# A nanobody against a cupin domain from Aquificaceae

The target was a cupin type-2 domain-containing protein from the bacterial family Aquificaceae. Its site combined strand surfaces with neighbouring loops, offering hydrophobic side chains, histidines, arginines and exposed backbone.

Target sequence: MKVNLLKVPFDESRTRHTLAYDSKEARLVVFSMPPGSEVPPHTSPSRVLLYCAKGSGEFLKGKDWIAVEEGDVVACEPLEPHGMKASTPMIVVATIAPAP

Starting nanobody (VHH): QVQLVESGGGSVQAGGSLRLSCAASGSFSSLRALGWFRQAPGKEREGVAALFRIAYVPYYANSVKGRFTVSLDNAKNTVYLQMNSLKPEDTALYYCAASSSKDLSDLYEEDFAYWGQGTQVTVSA

Predicted structure:
């Protein structure tokens, strides 16, 4: 199966979430974020890897907002707070393992 | 097919709290987002809070951030809205809503296909 994670729906005024892959072992969710948008701080029982596939912004890891640009990956531990802020139009691929 | 039934509405003085519940029946496991919208008299319906189950991401309208909390009890197939520090401006008919879509915006009404009948919240000065 092939999925182009950069060709997901994009809304200039709203963050979009696309469930791109789902299995017991792993889930891929793509966030399409207009500039200035946020995914608020939250936790997951699973390990989450946040990949900035396009654009730039910040990812939350625990208590720290980390500046990210295209190509950066931030790994968050189970139950560790994470979140995102977009400075530019930003696409984030979240890998969630195991799927919750 | 999913059916949503709200409860917990009522009247409260400004500064008070209420907890809304929305029991979901039917194909609950197919739901990818559950949340709350509200409509005040003479205004359009607006998004309040939603929980996106696929990544456990909560979204809140700016007007309720820090005061309202959306949560989910999977064992009871129930979504909750905890409303604290209530203001007269929060007076509205509150609707539970749900979506089975794989592609969702944050609080975009058109993404939600399932709706409850609403529960009234009235906040007096």
């Amino acid at each position: 199966m092939k999925v182009n994670l950069l060709k997901v729906p994009f809304d200039e005024s709203r963050t979009r979430h696309t469930l791109a892959y789902d299995s017991k072992e792993a889930r891929l969710v793509v966030f399409s974020m207009p500039p200035g948008s946020e995914v608020p701080p939250h936790t997951s029982p699973s390990r989450v890897l946040l990949y900035c596939a396009k654009g730039s912004g910040e990812f939350l890891k625990g208590k720290d907002w980390i500046a990210v640009e295209e190509g950066d990956v931030v790994a968050c531990e189970p139950l560790e707070p994470h979140g995102m802020k977009a400075s530019t139009p930003m696409i984030v691929v979240a890998t969630i393992a195991p799927a919750p | 097919q999913v059916q949503l039934v709200e409860s917990g509405g009522g009247s409260v003085q400004a500064g008070g709290s209420l907890r809304l519940s929305c029991a979901a029946s039917g194909s609950f496991s197919s739901l990818r987002a559950l949340g709350w919208f509200r409509q005040a008299p003479g205004k359009e319906r607006e998004g309040v809070a939603a929980l996106f189950r696929i990544a456990y991401v909560p979204y809140y309208a700016n007007s309720v951030k820090g005061r309202f909390t959306v949560s989910l009890d999977n064992a009871k197939n129930t979504v909750y809205l905890q409303m604290n520090s209530l203001k007269p401006e929060d007076t509205a008919l509150y609707y539970c809503a749900a979506s089975s879509s794989k592609d969702l915006s944050d609080l975009y009404e058109e993404d939600f296909a399932y709706w409850g009948q609403g529960t009234q919240v009235t906040v007096s000065a």

Numbering runs sequentially along each chain, without an antibody numbering scheme. All structures and binding effects described here were computed, not measured.

The binder's CDR2 loop lay across target H17, L19, V29, F31 and the stretch from V39 to P45. CDR3 ran alongside target R14 to L19, and R32 of CDR1 rested on target L19. Each variant was compared with the parent, the best design up to that point. Changes always refer to the binder.

## CDR2 near the target's F31 and P45

V57→I, in CDR2, came out ahead in the prediction. Valine had packed against target F31, V39 and H42; isoleucine kept these neighbours and also reached P40. Its extra carbon probably filled this largely hydrophobic patch better. In CDR3, binder D103 and S105 also gained hydrogen bonds to the target. This variant became the parent.

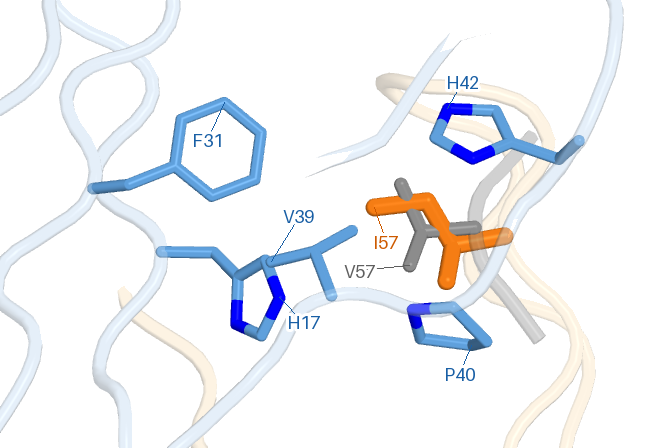
V57→I beside target F31, V39, P40 and H42, with the old side chain gray, the new one orange and target residues blue. Here and below, any dashes link polar atoms that lie close in one sampled model; the discussion ignores those that don't recur across predictions.

I57→H was predicted to be damaging. Histidine retained H42 but lost target F31, V39 and P40, and nearby binder Y59 lost its hold on H17 and P40. A flat, polar ring seemed a poor substitute for a branched hydrocarbon, so isoleucine stayed.

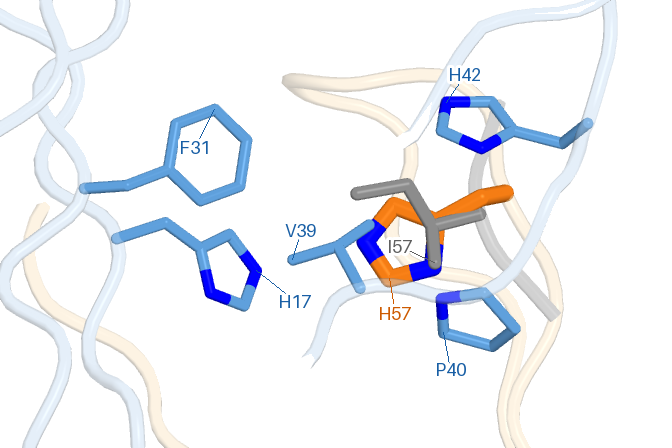
I57→H with target H17, F31, V39, P40 and H42.

Y56→G, next door, was predicted to be tolerated. Tyrosine had lain against target P45 and P100, whereas glycine only grazed H42, and binder I54 gained packing on L19. Aromatic rings often pair well with proline, but this pairing appeared dispensable. With no advantage to the change, the parent kept Y56.

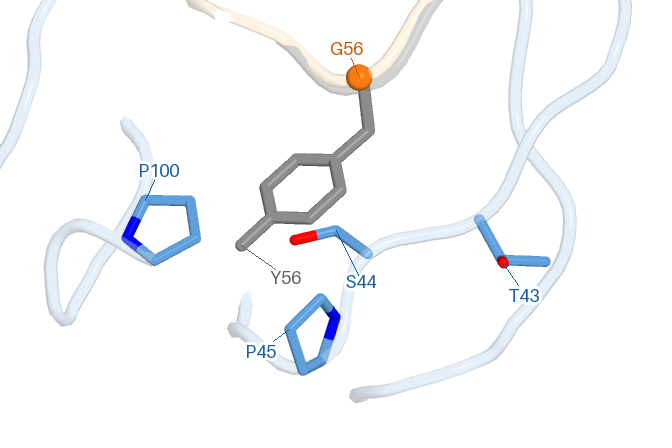
Y56→G with target T43, S44, P45 and P100.

## CDR3 along the target's R14 to L19

Y108→F left the prediction about level and was not adopted. Either ring packed against target R14, suggesting that the tyrosine hydroxyl added little. Binder S105 lost its hydrogen bond to the T15 backbone at no evident cost.

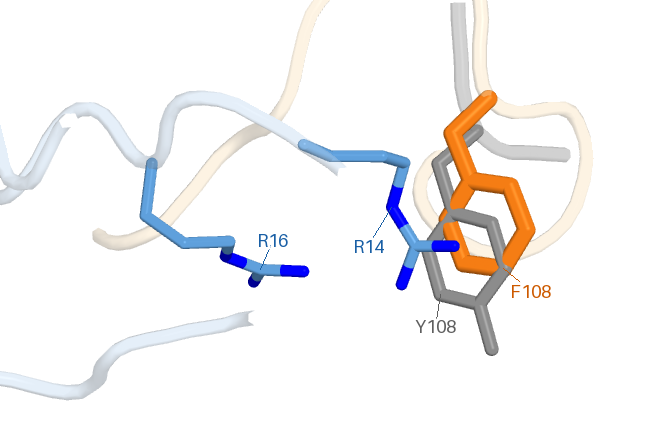
Y108→F with target R14 and R16.

K102→Y/Y108→Q was less likely to bind, by the model, and was set aside. In the parent, K102 had packed on target L19 and made a backbone-to-backbone hydrogen bond with it, while Y108 lay on R14. The variant had no reliable pose, so neither change could be singled out.

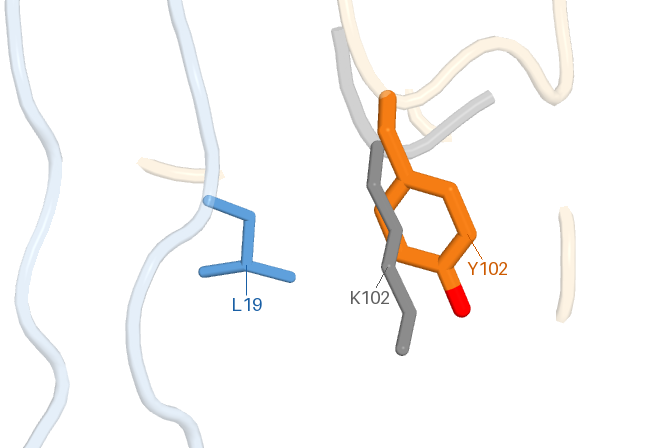
K102→Y, from the variant K102→Y/Y108→Q, with target L19.

L104→R fell behind the parent in the prediction. Leucine's backbone had been hydrogen-bonded to target H17. Arginine lost those bonds and packed on R14 and R16, bringing its positive charge close to that of R14. Although other backbone bonds formed, binder K102 lost its bond to L19 and Y59 let go of H17. Charge repulsion plausibly shifted the loop, and leucine was retained.

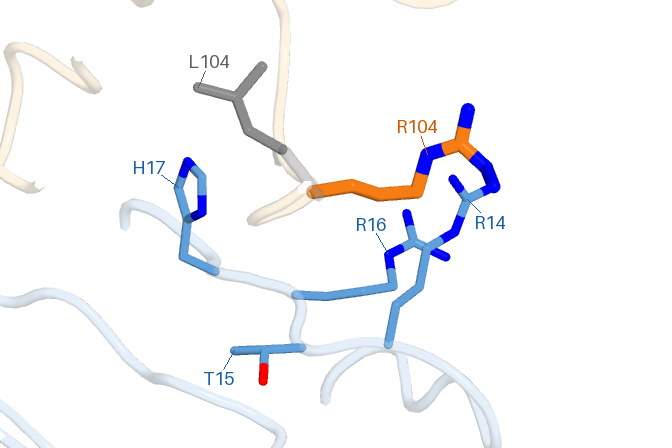
L104→R with target R14, T15, R16 and H17.

S105→A made no appreciable difference to predicted binding. Alanine still packed on target R14 and R16 but could not form serine's hydrogen bond to the T15 backbone. Binder F52 and I54 gained some packing. The hydroxyl seemed optional, though the parent kept it.

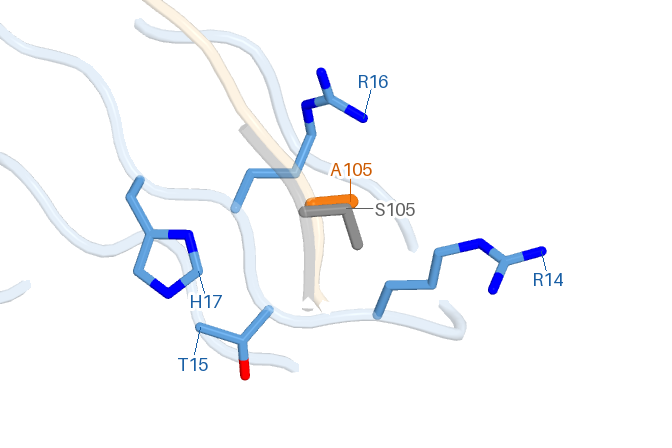
S105→A with target R14, T15, R16 and H17.

## The CDR2 patch and the flank of CDR3

For Y59→W, in CDR2, the model made binding less likely. Tyrosine had packed on target H17 and P40 and hydrogen-bonded to H17. Tryptophan is bulkier and lacks the hydroxyl, either of which might have spoiled that fit, but no dependable pose emerged to show how. Y59 remained.

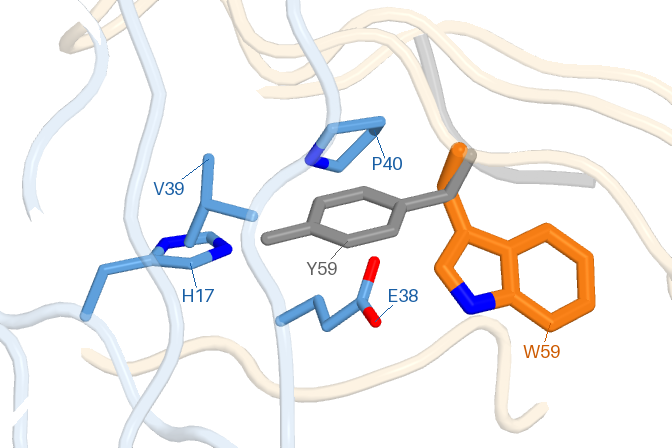
Y59→W with target H17, E38, V39 and P40.

I57→L/D106→G was tolerated in the prediction, without displacing the parent. Leucine held target F31, V39 and H42 but missed P40. In CDR3, D106 had only brushed R14, T15 and H17, and glycine brushed H17 alone. Binder E110 gained a salt bridge to R14, while D103 and S105 lost hydrogen bonds. Leucine thus looked acceptable, although the paired changes could have offset each other.

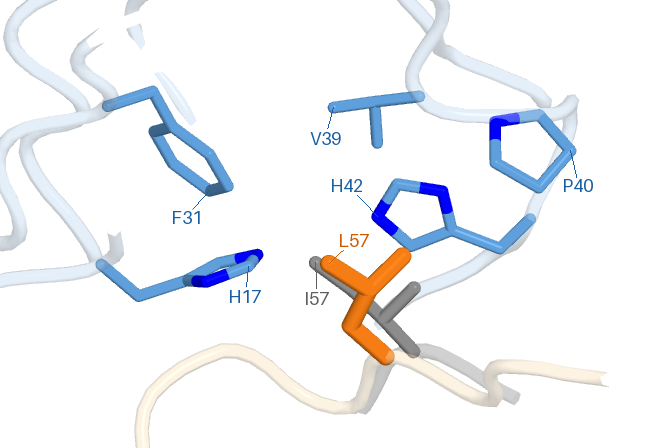
I57→L, from the variant I57→L/D106→G, with target H17, F31, V39, P40 and H42.

Y108→D came out behind in the prediction and was dropped. Aspartate still packed on target R14 and added a salt bridge to it. Binder S105 lost its bond to T15, but that had also happened with the harmless phenylalanine. The contacts therefore did not explain the result; perhaps the ion pair failed to repay the cost of shedding water.

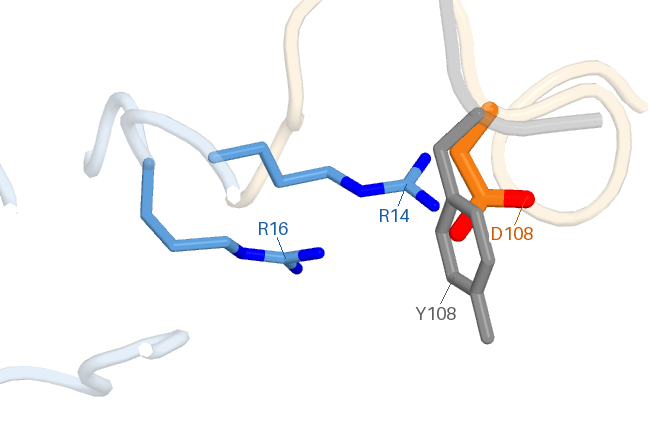
Y108→D with target R14 and R16.

Y108→G/F112→Y, both in CDR3, was predicted to be advantageous. Glycine gave up nearly all the packing on target R14, and neither residue at 112 touched the target consistently. Binder D106 gained a backbone-to-backbone hydrogen bond with T15 as S105 lost its bond there, and I54 gained packing on L19 and R27. The loop may have settled more comfortably, but neither change could be credited alone. Both passed into the new parent.

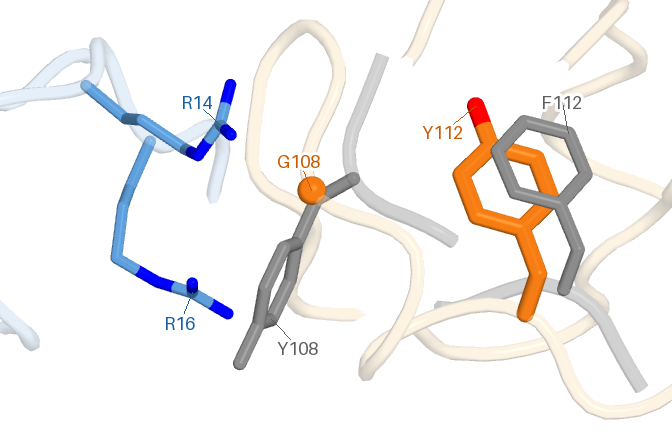
Y108→G/F112→Y with target R14 and R16.

## Across the CDR2 face

With I57→M, the design became far less likely to bind, by the model. Isoleucine had fitted against target F31, V39, P40 and H42, whereas the methionine variant found no trustworthy pose and was discarded. Hydrophobicity alone was apparently insufficient: the patch seemed to prefer a compact, branched side chain to a long, flexible one.

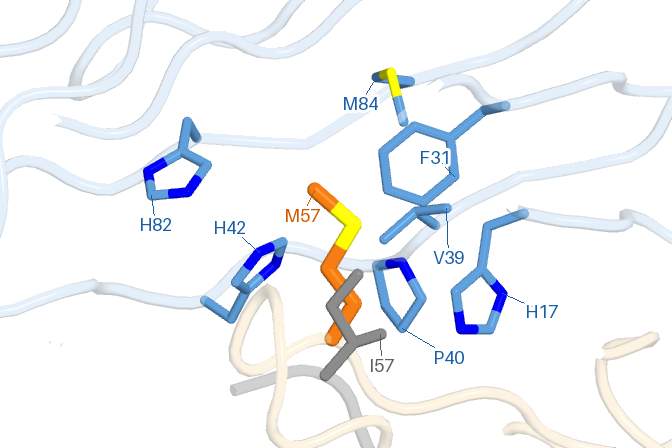
I57→M with target F31, V39, P40, H42, H82 and M84.

P58→I came out ahead in the prediction and was carried forward. Proline had made only glancing contact with target P40 and H42, and isoleucine merely skimmed P40. Binder I54 even lost packing on L19 and R27. These contacts did not account for the gain, though removing proline's backbone constraint may have helped CDR2 position its neighbouring residues.

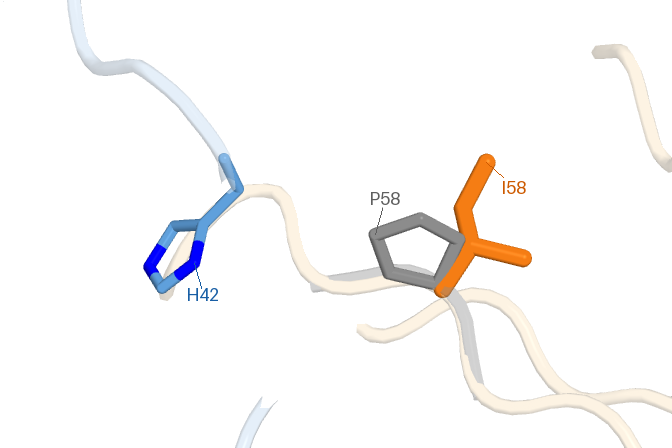
P58→I with target H42.

R53→K was neutral in the prediction, and the parent stood. Arginine had scarcely reached target R27, and lysine made no lasting contact. This exchange preserved the charge at a position that seemed to contribute little directly.

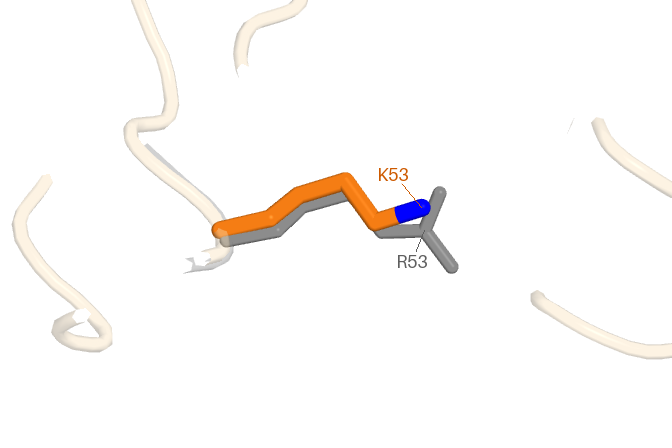
R53→K, with no target residue close enough to be drawn.

Y56→G, repeated on the current parent, was again predicted to be tolerated. Packing on target S44, P45 and P100 gave way to light contact with H42 and T43, and binder I54 once more gained L19. The ring appeared optional in both backgrounds, but it was kept.

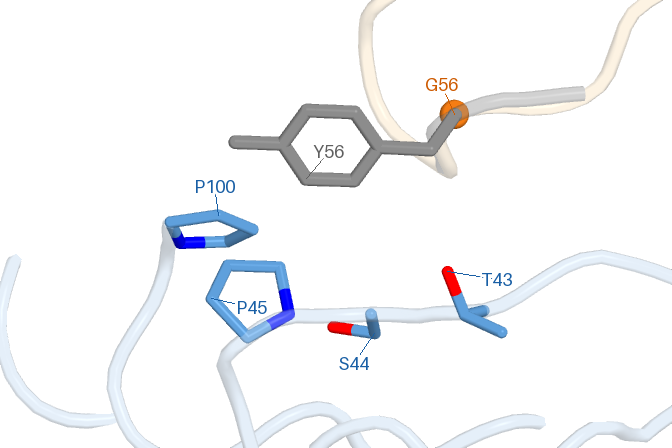
Y56→G on the later parent, with target T43, S44, P45 and P100.

Y59→G/D111→G was predicted to be severely damaging and went no further. It removed both the tyrosine that held target H17 and P40 and a CDR3 aspartate that formed a salt bridge with R16. No convincing pose remained. Either loss, or the flexibility that glycine adds, could have been responsible.

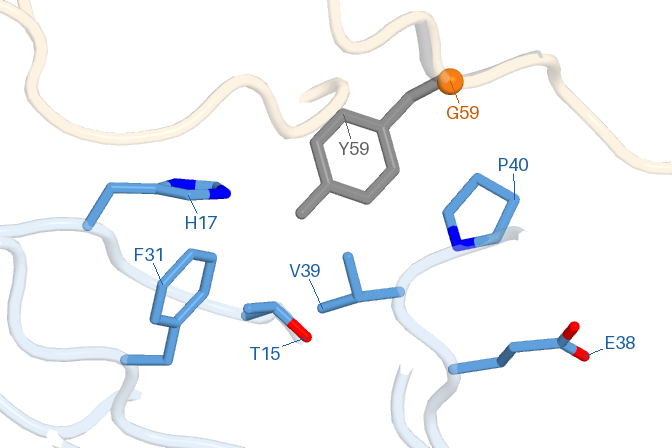
Y59→G, from the variant Y59→G/D111→G laid onto the parent's pose, with target H17, F31, V39 and P40.

F52→I made binding more likely, by the model, and gave the next parent. Both side chains packed on target H17, so an aromatic partner was evidently unnecessary. In CDR3, binder E110 gained a salt bridge to R16 while S105 lost packing on R14. The smaller side chain may have let the loops seat better, although its own contacts did not show why.

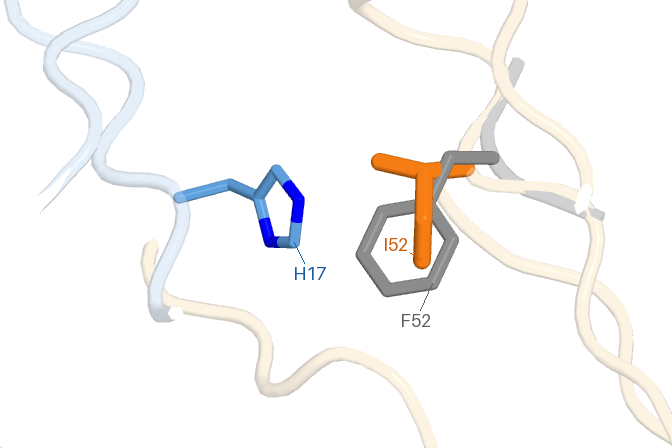
F52→I with target H17.

## CDR3 beside the target's R14

L107→H came out behind in the prediction and was not retained. Leucine had hardly touched target R14, whereas the histidine variant made a backbone hydrogen bond to it. However, binder D106 lost its salt bridge to R14 and its hydrogen bond to the T15 backbone. Those losses may have outweighed the new contacts, which included an E110 salt bridge to R14.

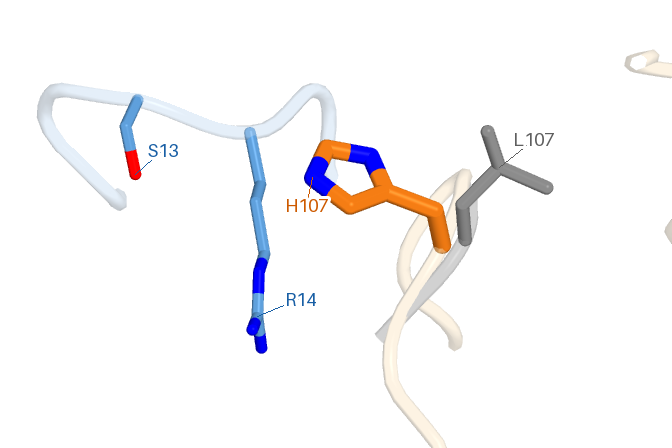
L107→H with target S13 and R14.

The prediction for S105→Q was unfavorable, so serine stayed. By now serine sat only lightly against target R14 to H17. Glutamine packed on R14 and R16 and hydrogen-bonded to D11, but binder D103 lost its backbone hydrogen bond to R16. Since alanine had been tolerated in an earlier parent, the greater length of glutamine may have disturbed the loop.

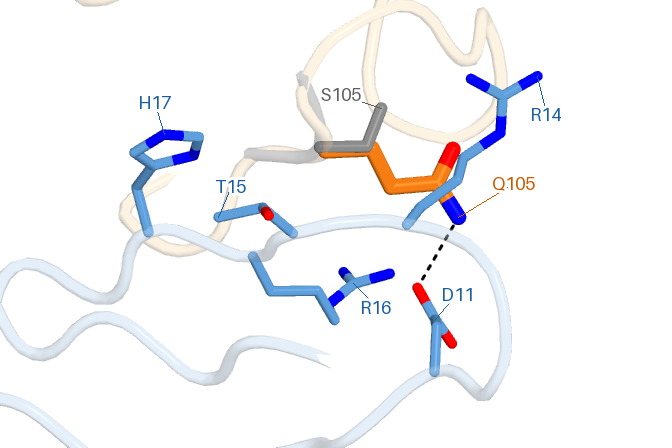
S105→Q with target D11, R14, T15, R16 and H17.

## The interface as a whole

The best design carried F52→I/V57→I/P58→I/Y108→G/F112→Y. It came out far ahead of the starting nanobody in the prediction, with a confidently modelled interface.

Final sequence: QVQLVESGGGSVQAGGSLRLSCAASGSFSSLRALGWFRQAPGKEREGVAALIRIAYIIYYANSVKGRFTVSLDNAKNTVYLQMNSLKPEDTALYYCAASSSKDLSDLGEEDYAYWGQGTQVTVSA

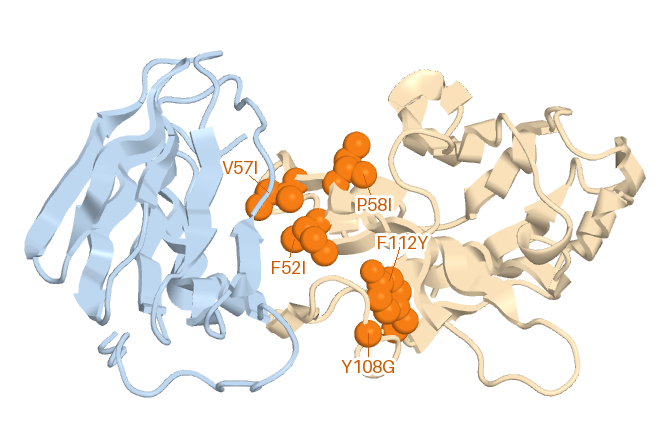
The final complex, with the target pale blue, the binder pale orange and side chains that differ from the start as orange spheres.

In CDR2, the predictions favored a branched aliphatic residue at 57 against target F31, V39, P40 and H42, with isoleucine ahead of valine. They also favored isoleucine at 52 and 58, and keeping Y59 to pack on and hydrogen-bond to H17. Binder I54 and R32 covered target L19 but were never varied. The ring of Y56 was dispensable.

In CDR3, the favored arrangement used the backbones of K102, L104 and D106 to bond with target L19, H17 and T15. Acidic side chains met the target's arginines, with D103, E110 and D111 at R16 and D106 at R14, though their individual contributions were not isolated. Position 105 suited a small residue, and G108 with Y112 was favored as a pair.

The predictions argued against histidine or methionine at 57, tryptophan at 59, arginine at 104, glutamine at 105, histidine at 107 and aspartate at 108. They favored a close hydrophobic fit and intact backbone pairing over simply adding hydrogen bonds or salt bridges.